The target is the NIF system FeS cluster assembly NifU C-terminal domain-containing protein from the Terrabacteria group.

Target sequence: MKDKEIEKKINEVLDKIRPYLENDGGSVKFNRYENGVVYVTLVGACAGCPLASSTLEDGIETALVNEIPEVIKVINEN

Starting nanobody (VHH), numbered sequentially along the chain: QVQLVESGGGLVQAGGSLRLSCAASGSLSRYILTGWYRQAPGKQRELVAAIFGEDYITYADSVKGRFTLSRDNAKNTVYLQMNSLKPEDTAVYYCNVASSRDYWGQGTQVTVSS

Predicted structure:
Amino acid sequence: MKDKEIEKKINEVLDKIRPYLENDGGSVKFNRYENGVVYVTLVGACAGCPLASSTLEDGIETALVNEIPEVIKVINEN
Amino acid sequence: QVQLVESGGGLVQAGGSLRLSCAASGSLSRYILTGWYRQAPGKQRELVAAIFGEDYITYADSVKGRFTLSRDNAKNTVYLQMNSLKPEDTAVYYCNVASSRDYWGQGTQVTVSS
Repeated sequence: MKDKEIEKKINEVLDKIRPYLENDGGSVKFNRYENGVVYVTLVGACAGCPLASSTLEDGIETALVNEIPEVIKVINEN
Repeated sequence: QVQLVESGGGLVQAGGSLRLSCAASGSLSRYILTGWYRQAPGKQRELVAAIFGEDYITYADSVKGRFTLSRDNAKNTVYLQMNSLKPEDTAVYYCNVASSRDYWGQGTQVTVSS
């Protein structure tokens, strides 16, 4: 699968997640995909605050790894 | 703010079964993650089982085939059926829901005697 197709699938997964975060005052932004690694920014309820969920990053990684065979890891750059 | 109340813990012999319940004060469908963690004395809290989104379920390797996670959205309740219990399953079990924040219950003790 070409990188642009992988990024499209990544964004489709993130689009399903984003409403849950925004309902709770947070957000997720896709930054880039490189060499099996997805880089995102997870934002908490206040501007510039880190995400307040310690379990969410692991949940996102599990979902992306299982849905997209090329993905091996997710890194939160916030 | 959702409140989570666990029940169903207790003392059971190895090989036995317990069913844990977690009652939520609000709709569970608001949260991307719903599940159970556990913490044994002197150890870090670890994932037992979680639902991501509507029906994607993950289990820790140590409980696969023995534990079953389920959710009843009409009752705002999540369950953990624990079968073939081992002394290694002894821990405080915590209900968790998460989106941009984590919410935790107070915990329920499970003790498995040999």

All structures and binding effects described here are computed predictions, not measurements.

Step 1 introduces L33F+D102S into the starting nanobody, and predicted binding is weaker. In CDR3, D102 hydrogen-bonds to target S53, S54 and T55, whereas serine only rests against target A52. In CDR1, F33 keeps leucine's contact with target T55 but loses G59, and the binder repositions. The lost hydrogen bonds may matter, but the two edits cannot be separated.

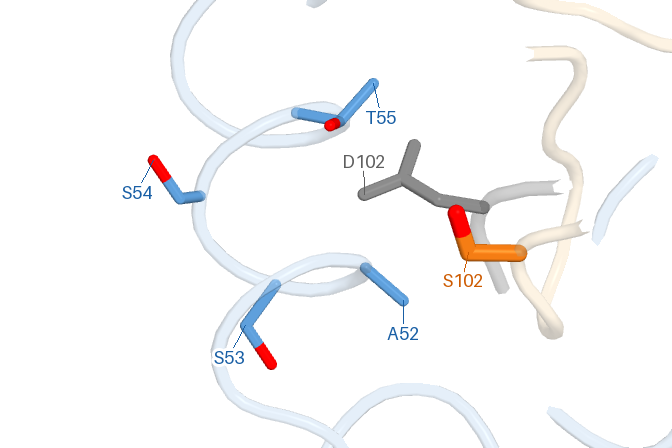
D102S beside target A52, S53, S54 and T55, with the old side chain in gray, the new one in orange and target residues in blue. These views use one predicted model apiece and draw its polar contacts as dashes; a bond that most other predictions lack is treated as absent in the text.

Step 2, Y56I, is predicted to impair binding. The CDR2 tyrosine lies against target helix residues T62 and N66 and hydrogen-bonds to N66. Isoleucine, shorter and without a hydroxyl, meets target E67 instead as the binder moves. On this parent, nothing appears to make up for the tyrosine's contacts.

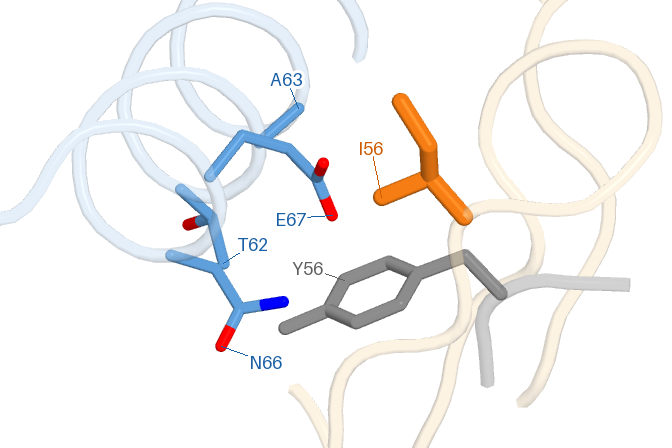
Y56I with target T62, A63, N66 and E67.

In step 3, Y56R, the modelled interface deteriorates sharply. The variant cannot be placed reliably on the target, so its contacts are unknown. A flexible, charged side chain may be a poor substitute for a ring resting on target T62 and N66.

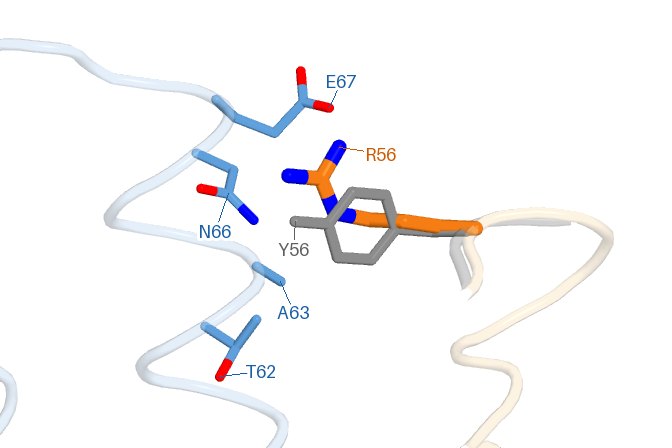
Y56R laid onto the earlier design's pose, with target T62, A63, N66 and E67.

Step 4, I32V+S100L+Y103V, is predicted to be roughly neutral. Binder residue 32 moves from target Y20 to A63, and residue 103 loses its marginal contact with target D24. S100 hydrogen-bonds to target D24, A52 and S53, whereas L100 lies against E12, V13 and E67. This is a different binding arrangement, so it says little about tolerance of these edits at the original site. The starting design remains the parent.

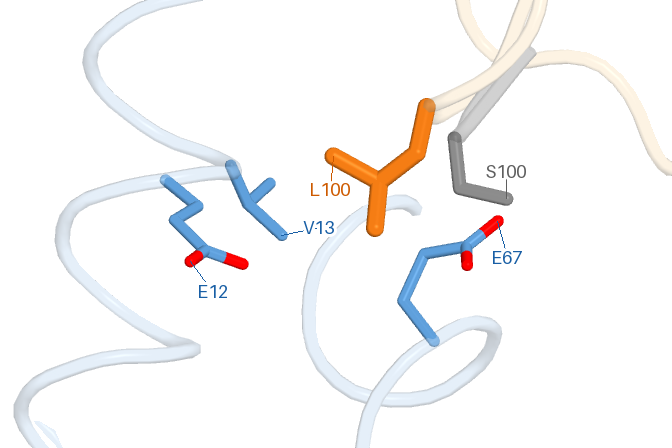
S100L with target E12, V13 and E67, the old binder laid onto the new pose.

With S99R+S100I in step 5, the modelled interaction gets weaker. R99 replaces serine's hydrogen bond to target D24 with a salt bridge. I100 keeps the backbone hydrogen bonds to target A52 and S53 and touches L51, but no longer bonds to D24. In the altered pose, the new charge pair apparently does not compensate for the bonds made by two small serines.

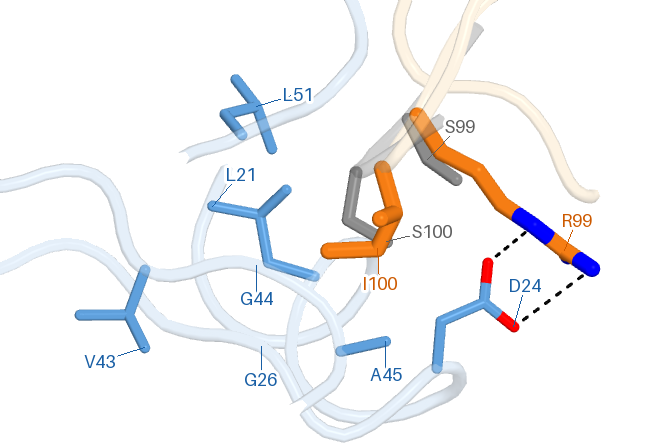
S99R+S100I with target L21, D24, G26, A45 and L51.

Step 6, Y56I+T58L, is predicted to improve binding. I56 again trades target T62 and N66 for E67, while L58 lies against target T62 and A63, where threonine only grazes T62. As the binder resettles, its I32 reaches target L21 and L56, and its D55 forms a salt bridge with target K16. Because Y56I alone is predicted to be deleterious, the gain points to T58L, probably through better nonpolar coverage of the helix. Both edits are carried forward.

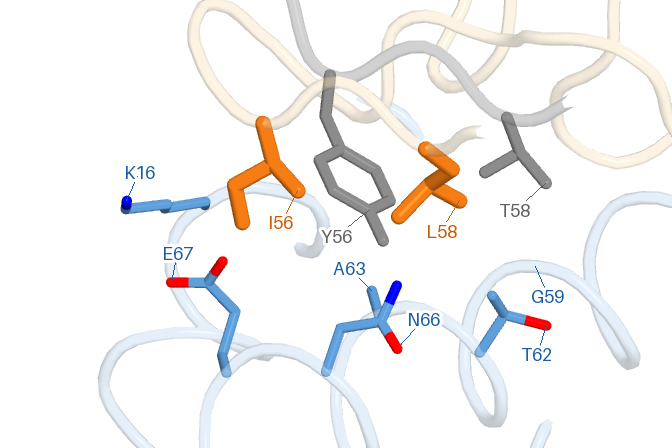
Y56I+T58L with target K16, G59, T62, A63, N66 and E67.

Step 7 applies Y31L+L33F, and predicted binding is weaker. Residue 31 loses its slight contact with target Y20, and residue 33 moves from target L56 to G59. Binder S100 also loses a backbone hydrogen bond to target S53. Together with step 1, this suggests that a ring fits poorly at position 33, although L33F is not isolated in either step.

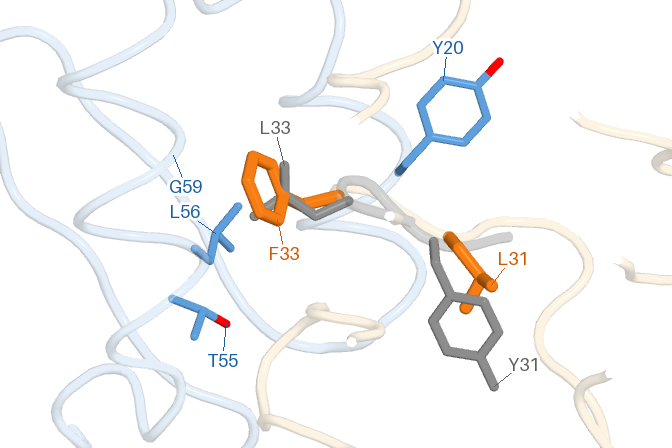
Y31L+L33F with target Y20, T55, L56 and G59.

Step 8, F52N+D55W+S100Y, is predicted to be strongly deleterious. No dependable model of the complex emerges. In the parent, F52 covers target I17, G59, I60 and A63, D55 pairs with target K16, and S100 hydrogen-bonds to target D24. The edits remove a hydrophobic ring, remove a charge and enlarge a small polar residue, and any of these could be responsible.

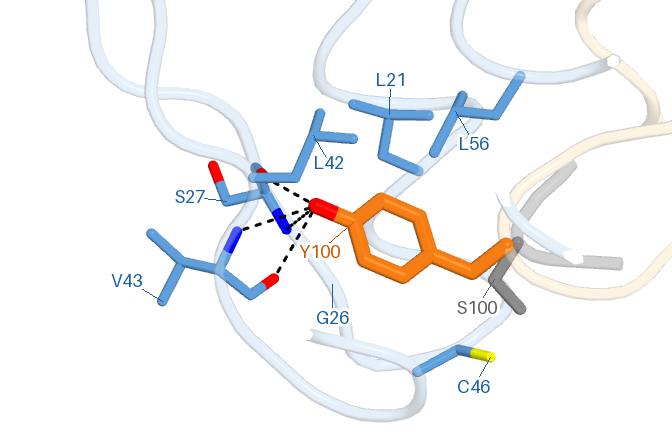
S100Y with target L21, G26, S27, V43, C46 and L56.

In step 9, R30S, the modelled interaction gets much weaker. Arginine and serine both merely brush target Y20, so direct contacts do not explain the result. Elsewhere, binder I32 loses target L21, and the salt bridge from binder D55 to target K16 disappears. An indirect effect on the CDR loops is possible.

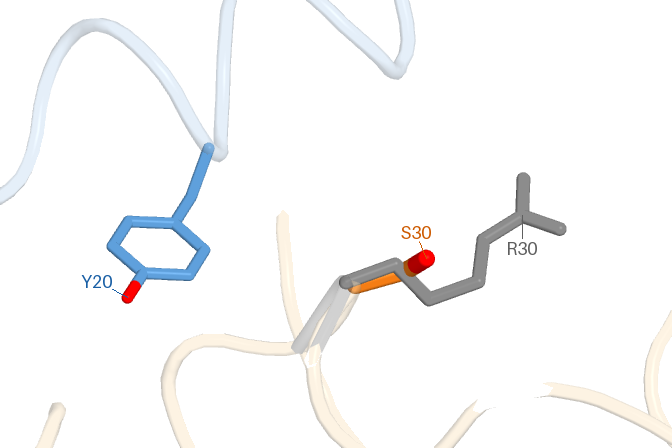
R30S with target Y20.

Step 10, Y31W+I32D, is predicted to impair binding severely. W31 makes fuller contact than tyrosine, lying against target Y20 and N23. However, I32 fills a hydrophobic patch of target I17, Y20, L21 and L56, while D32 gives this up and sits near the negative charge of target D24. Lost packing and charge repulsion are a plausible cause, though the edits are not tested separately.

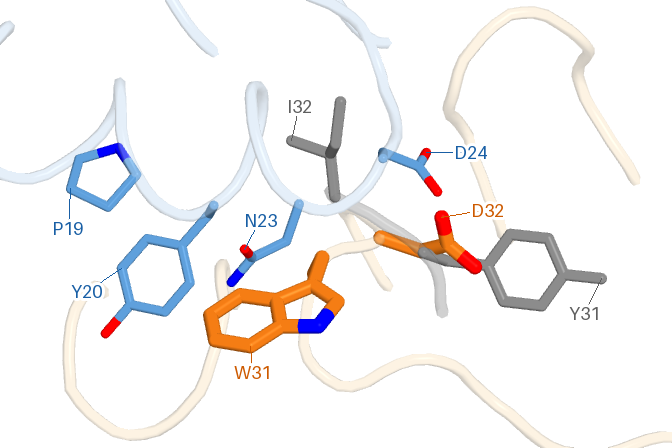
Y31W+I32D with target P19, Y20, N23 and D24, the old binder laid onto the new pose.

With D102L in step 11, the modelled interface improves. Leucine gives up aspartate's hydrogen bonds to target S53, S54 and T55 and settles against target C49 and A52. The binder shifts, bringing framework Y37 against target L51, with a hydrogen bond to its backbone. Those aspartate bonds thus appear dispensable if the replacement supplies enough nonpolar surface, which the serine of step 1 would not. This variant becomes the parent.

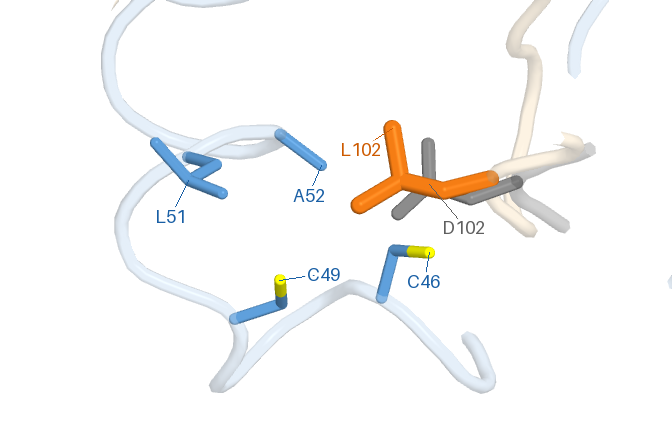
D102L with target C46, C49, L51 and A52, the old binder laid onto the new pose.

Step 12 combines R30E+S99L, and predicted binding is far weaker. Residue 30 stays at the margin, near target Y20 and N23. L99 touches target L56 in place of serine's hydrogen bond to D24, and neighbouring S100 loses its bonds to the backbone of target L21 and G26. The larger residue may dislodge CDR3, but step 9 shows that a change at position 30 can be costly by itself.

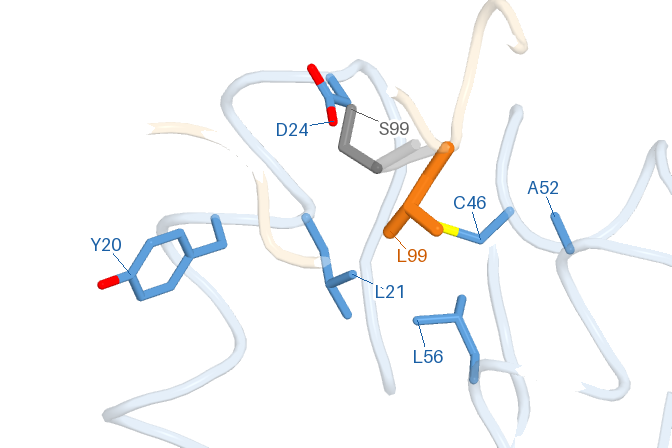
S99L with target Y20, L21, D24, C46, A52 and L56.

Step 13, the reversion L58T, is predicted to be highly deleterious. In the parent, leucine lies against target D58 and G59, whereas threonine hardly reaches T62. Framework Y37 loses its hydrogen bond to target L51, and framework R45 loses contact with the same residue. This single edit supports the reading of step 6, and suggests that leucine also steadies the binder's overall orientation.

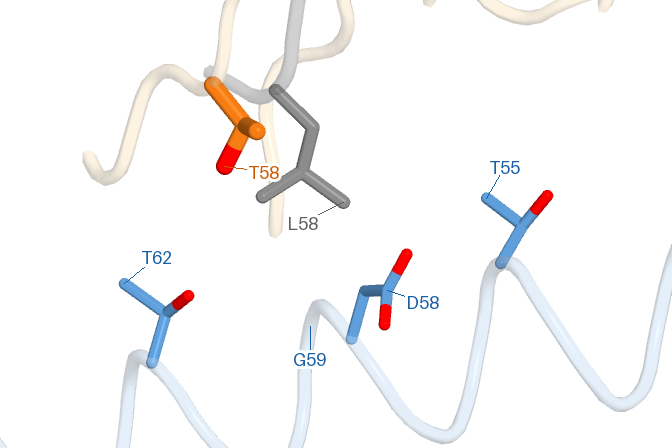
L58T with target T55, D58, G59 and T62.

In step 14, R30F+S100R+Y103D, the modelled interface deteriorates markedly. F30 is as peripheral as the arginine it replaces. In the parent, S100 hydrogen-bonds to the backbone of target L21, G26 and C46, and Y103 hydrogen-bonds to target D24. Neither R100 nor D103 keeps a consistent contact. Arginine is probably too large for the serine's site, and aspartate is a poor partner for D24, but their shares of the loss are unknown.

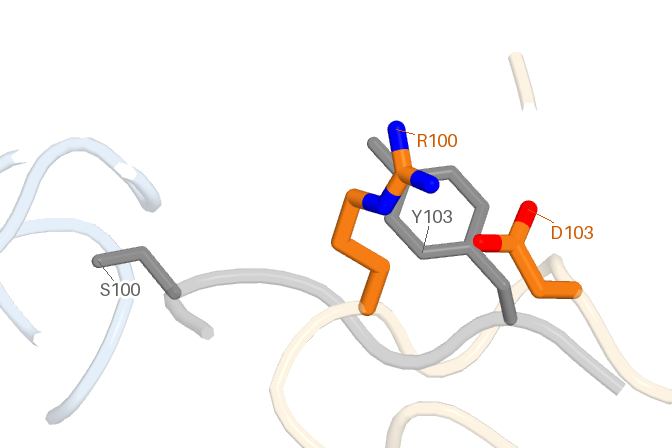
S100R+Y103D, the old binder laid onto the new pose, with no target residue close enough to be drawn.

Step 15, I32Y+I56Y, makes predicted binding much weaker. Y32 keeps target Y20 and L56 and adds L21 and G59, but loses I17. Y56 leaves target T62 and A63 to hydrogen-bond with E67. The binder is displaced, and its Y37 and R45 lose interactions with target L51. The two rings may make local contacts at the expense of the wider fit, even though tyrosine suits position 56 in the starting design.

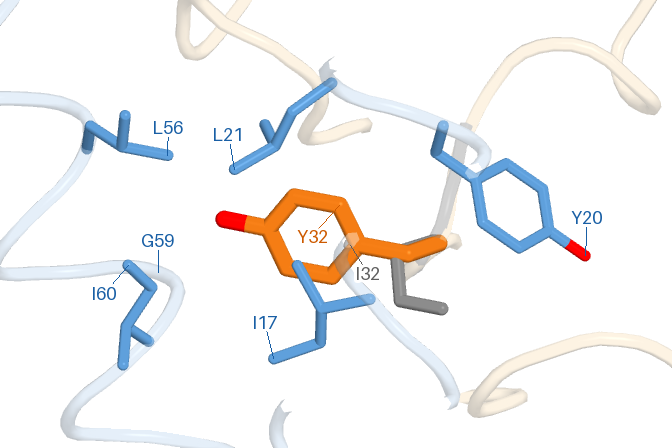
I32Y with target I17, Y20, L21, L56, G59 and I60, the old binder laid onto the new pose.

Step 16, F52I+L58M+S100G, is predicted to impair binding substantially. F52 spans target I17, L56, G59 and I60, while isoleucine reaches only G59 and T62. M58 moves from target D58 and G59 to T62. G100 has no hydroxyl and retains only glancing contacts in place of serine's hydrogen bonds. With three sites changed together, no single edit can be blamed.

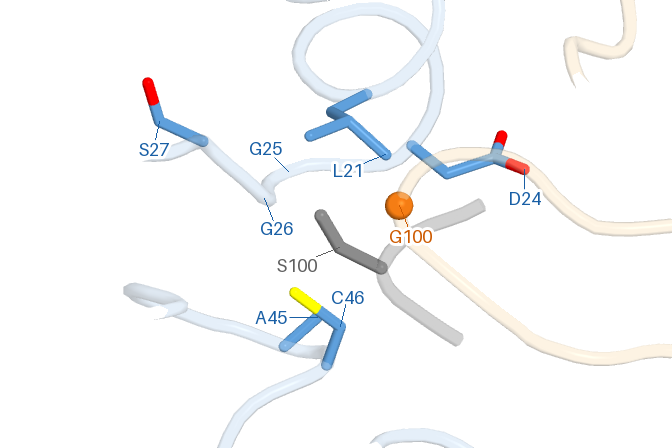
S100G with target L21, D24, G26, A45 and C46.

With R30S+L33S+A98G in step 17, the modelled interaction gets stronger. S30 remains peripheral, S33 gives up most of leucine's contact with target T55 and L56, and residue 98 has no regular target contact before or after. The gains lie in CDR3, where S99 meets target Y20, and S100 touches target C46 and gains a backbone hydrogen bond to D24. Smaller residues may let the loop seat more closely. No edit is isolated, however, and R30S alone is predicted to be strongly deleterious on an earlier parent. All three are carried forward.

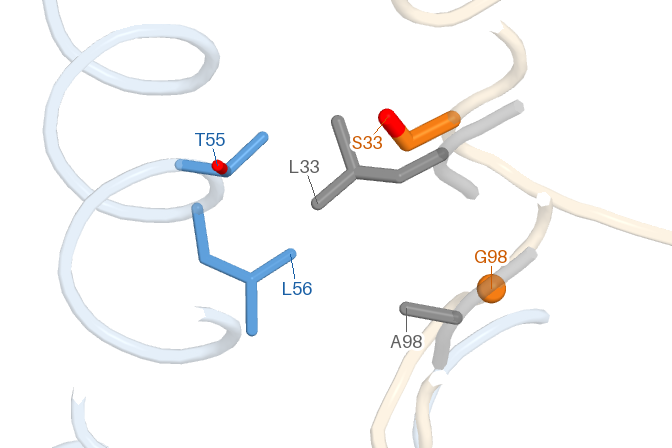
L33S+A98G with target T55 and L56.

Step 18, F52T+L58N+S99F, is predicted to be severely deleterious. The variant finds no trustworthy placement on the target. Polar residues replace F52 and L58, which cover the target helix from L56 to I60, and a ring replaces the small S99 beside target Y20 and L21. Both lost packing and crowding are plausible causes.

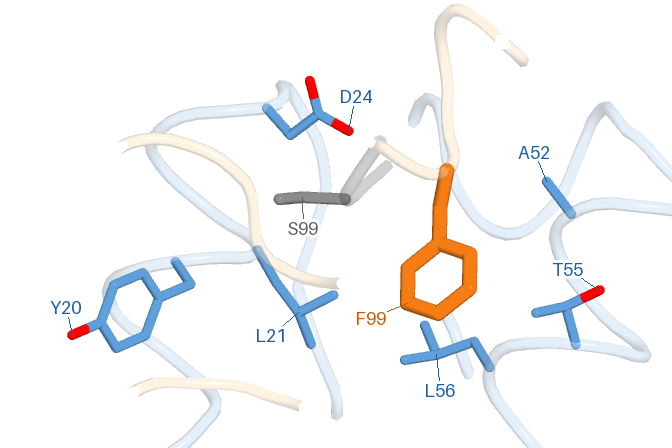
S99F with target Y20, L21, D24, A52, T55 and L56.

The best design is that of step 17, carrying R30S+L33S+Y56I+T58L+A98G+D102L. Its predicted binding is far stronger than that of the starting nanobody, and its interface is modelled with confidence.

Final sequence: QVQLVESGGGLVQAGGSLRLSCAASGSLSSYISTGWYRQAPGKQRELVAAIFGEDIILYADSVKGRFTLSRDNAKNTVYLQMNSLKPEDTAVYYCNVGSSRLYWGQGTQVTVSS

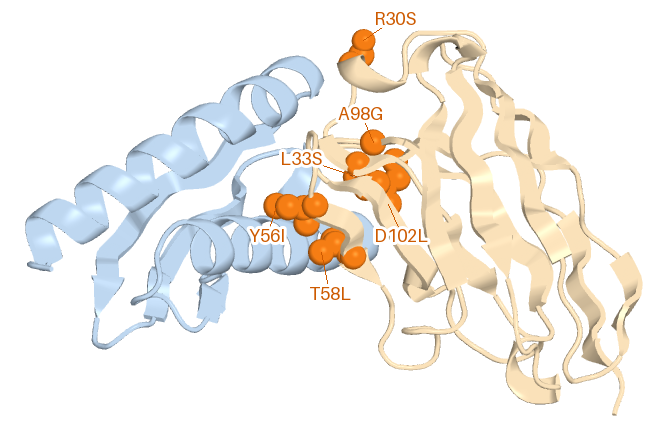
The whole final complex, with the target in pale blue, the binder in pale orange and side chains that differ from the start as orange spheres.

Against this target, the predictions favor hydrophobic coverage on either side of a compact, hydrogen-bonding CDR3. In CDR2, binder F52 covers target I17, L56, G59 and I60, L58 lies against target D58 and G59, and I56 meets target T62 and A63. Binder I32 adds contact with target Y20. On the other side, L102 covers target C49, L51 and A52, with framework Y37, R45 and W104 gathered around target L51. The leucines at 58 and 102 have the clearest support, since each is tested by a single edit.

Between these patches, the predictions favor small residues at binder positions 99 and 100. S99 fits against target Y20 and L21, and S100 hydrogen-bonds to the backbone of target L21 and G26. Target D24 forms hydrogen bonds with binder Y103 and the backbone of S100 and R101.

The predictions disfavor arginine at binder position 56 and a return to threonine at 58. On evidence from combined edits only, they also disfavor replacing F52, bulk at 33, 99 or 100, and acidic residues near target D24. Preferences at positions 30 and 56 appear to depend on the rest of the binder, so an edit there is best reassessed on each new parent.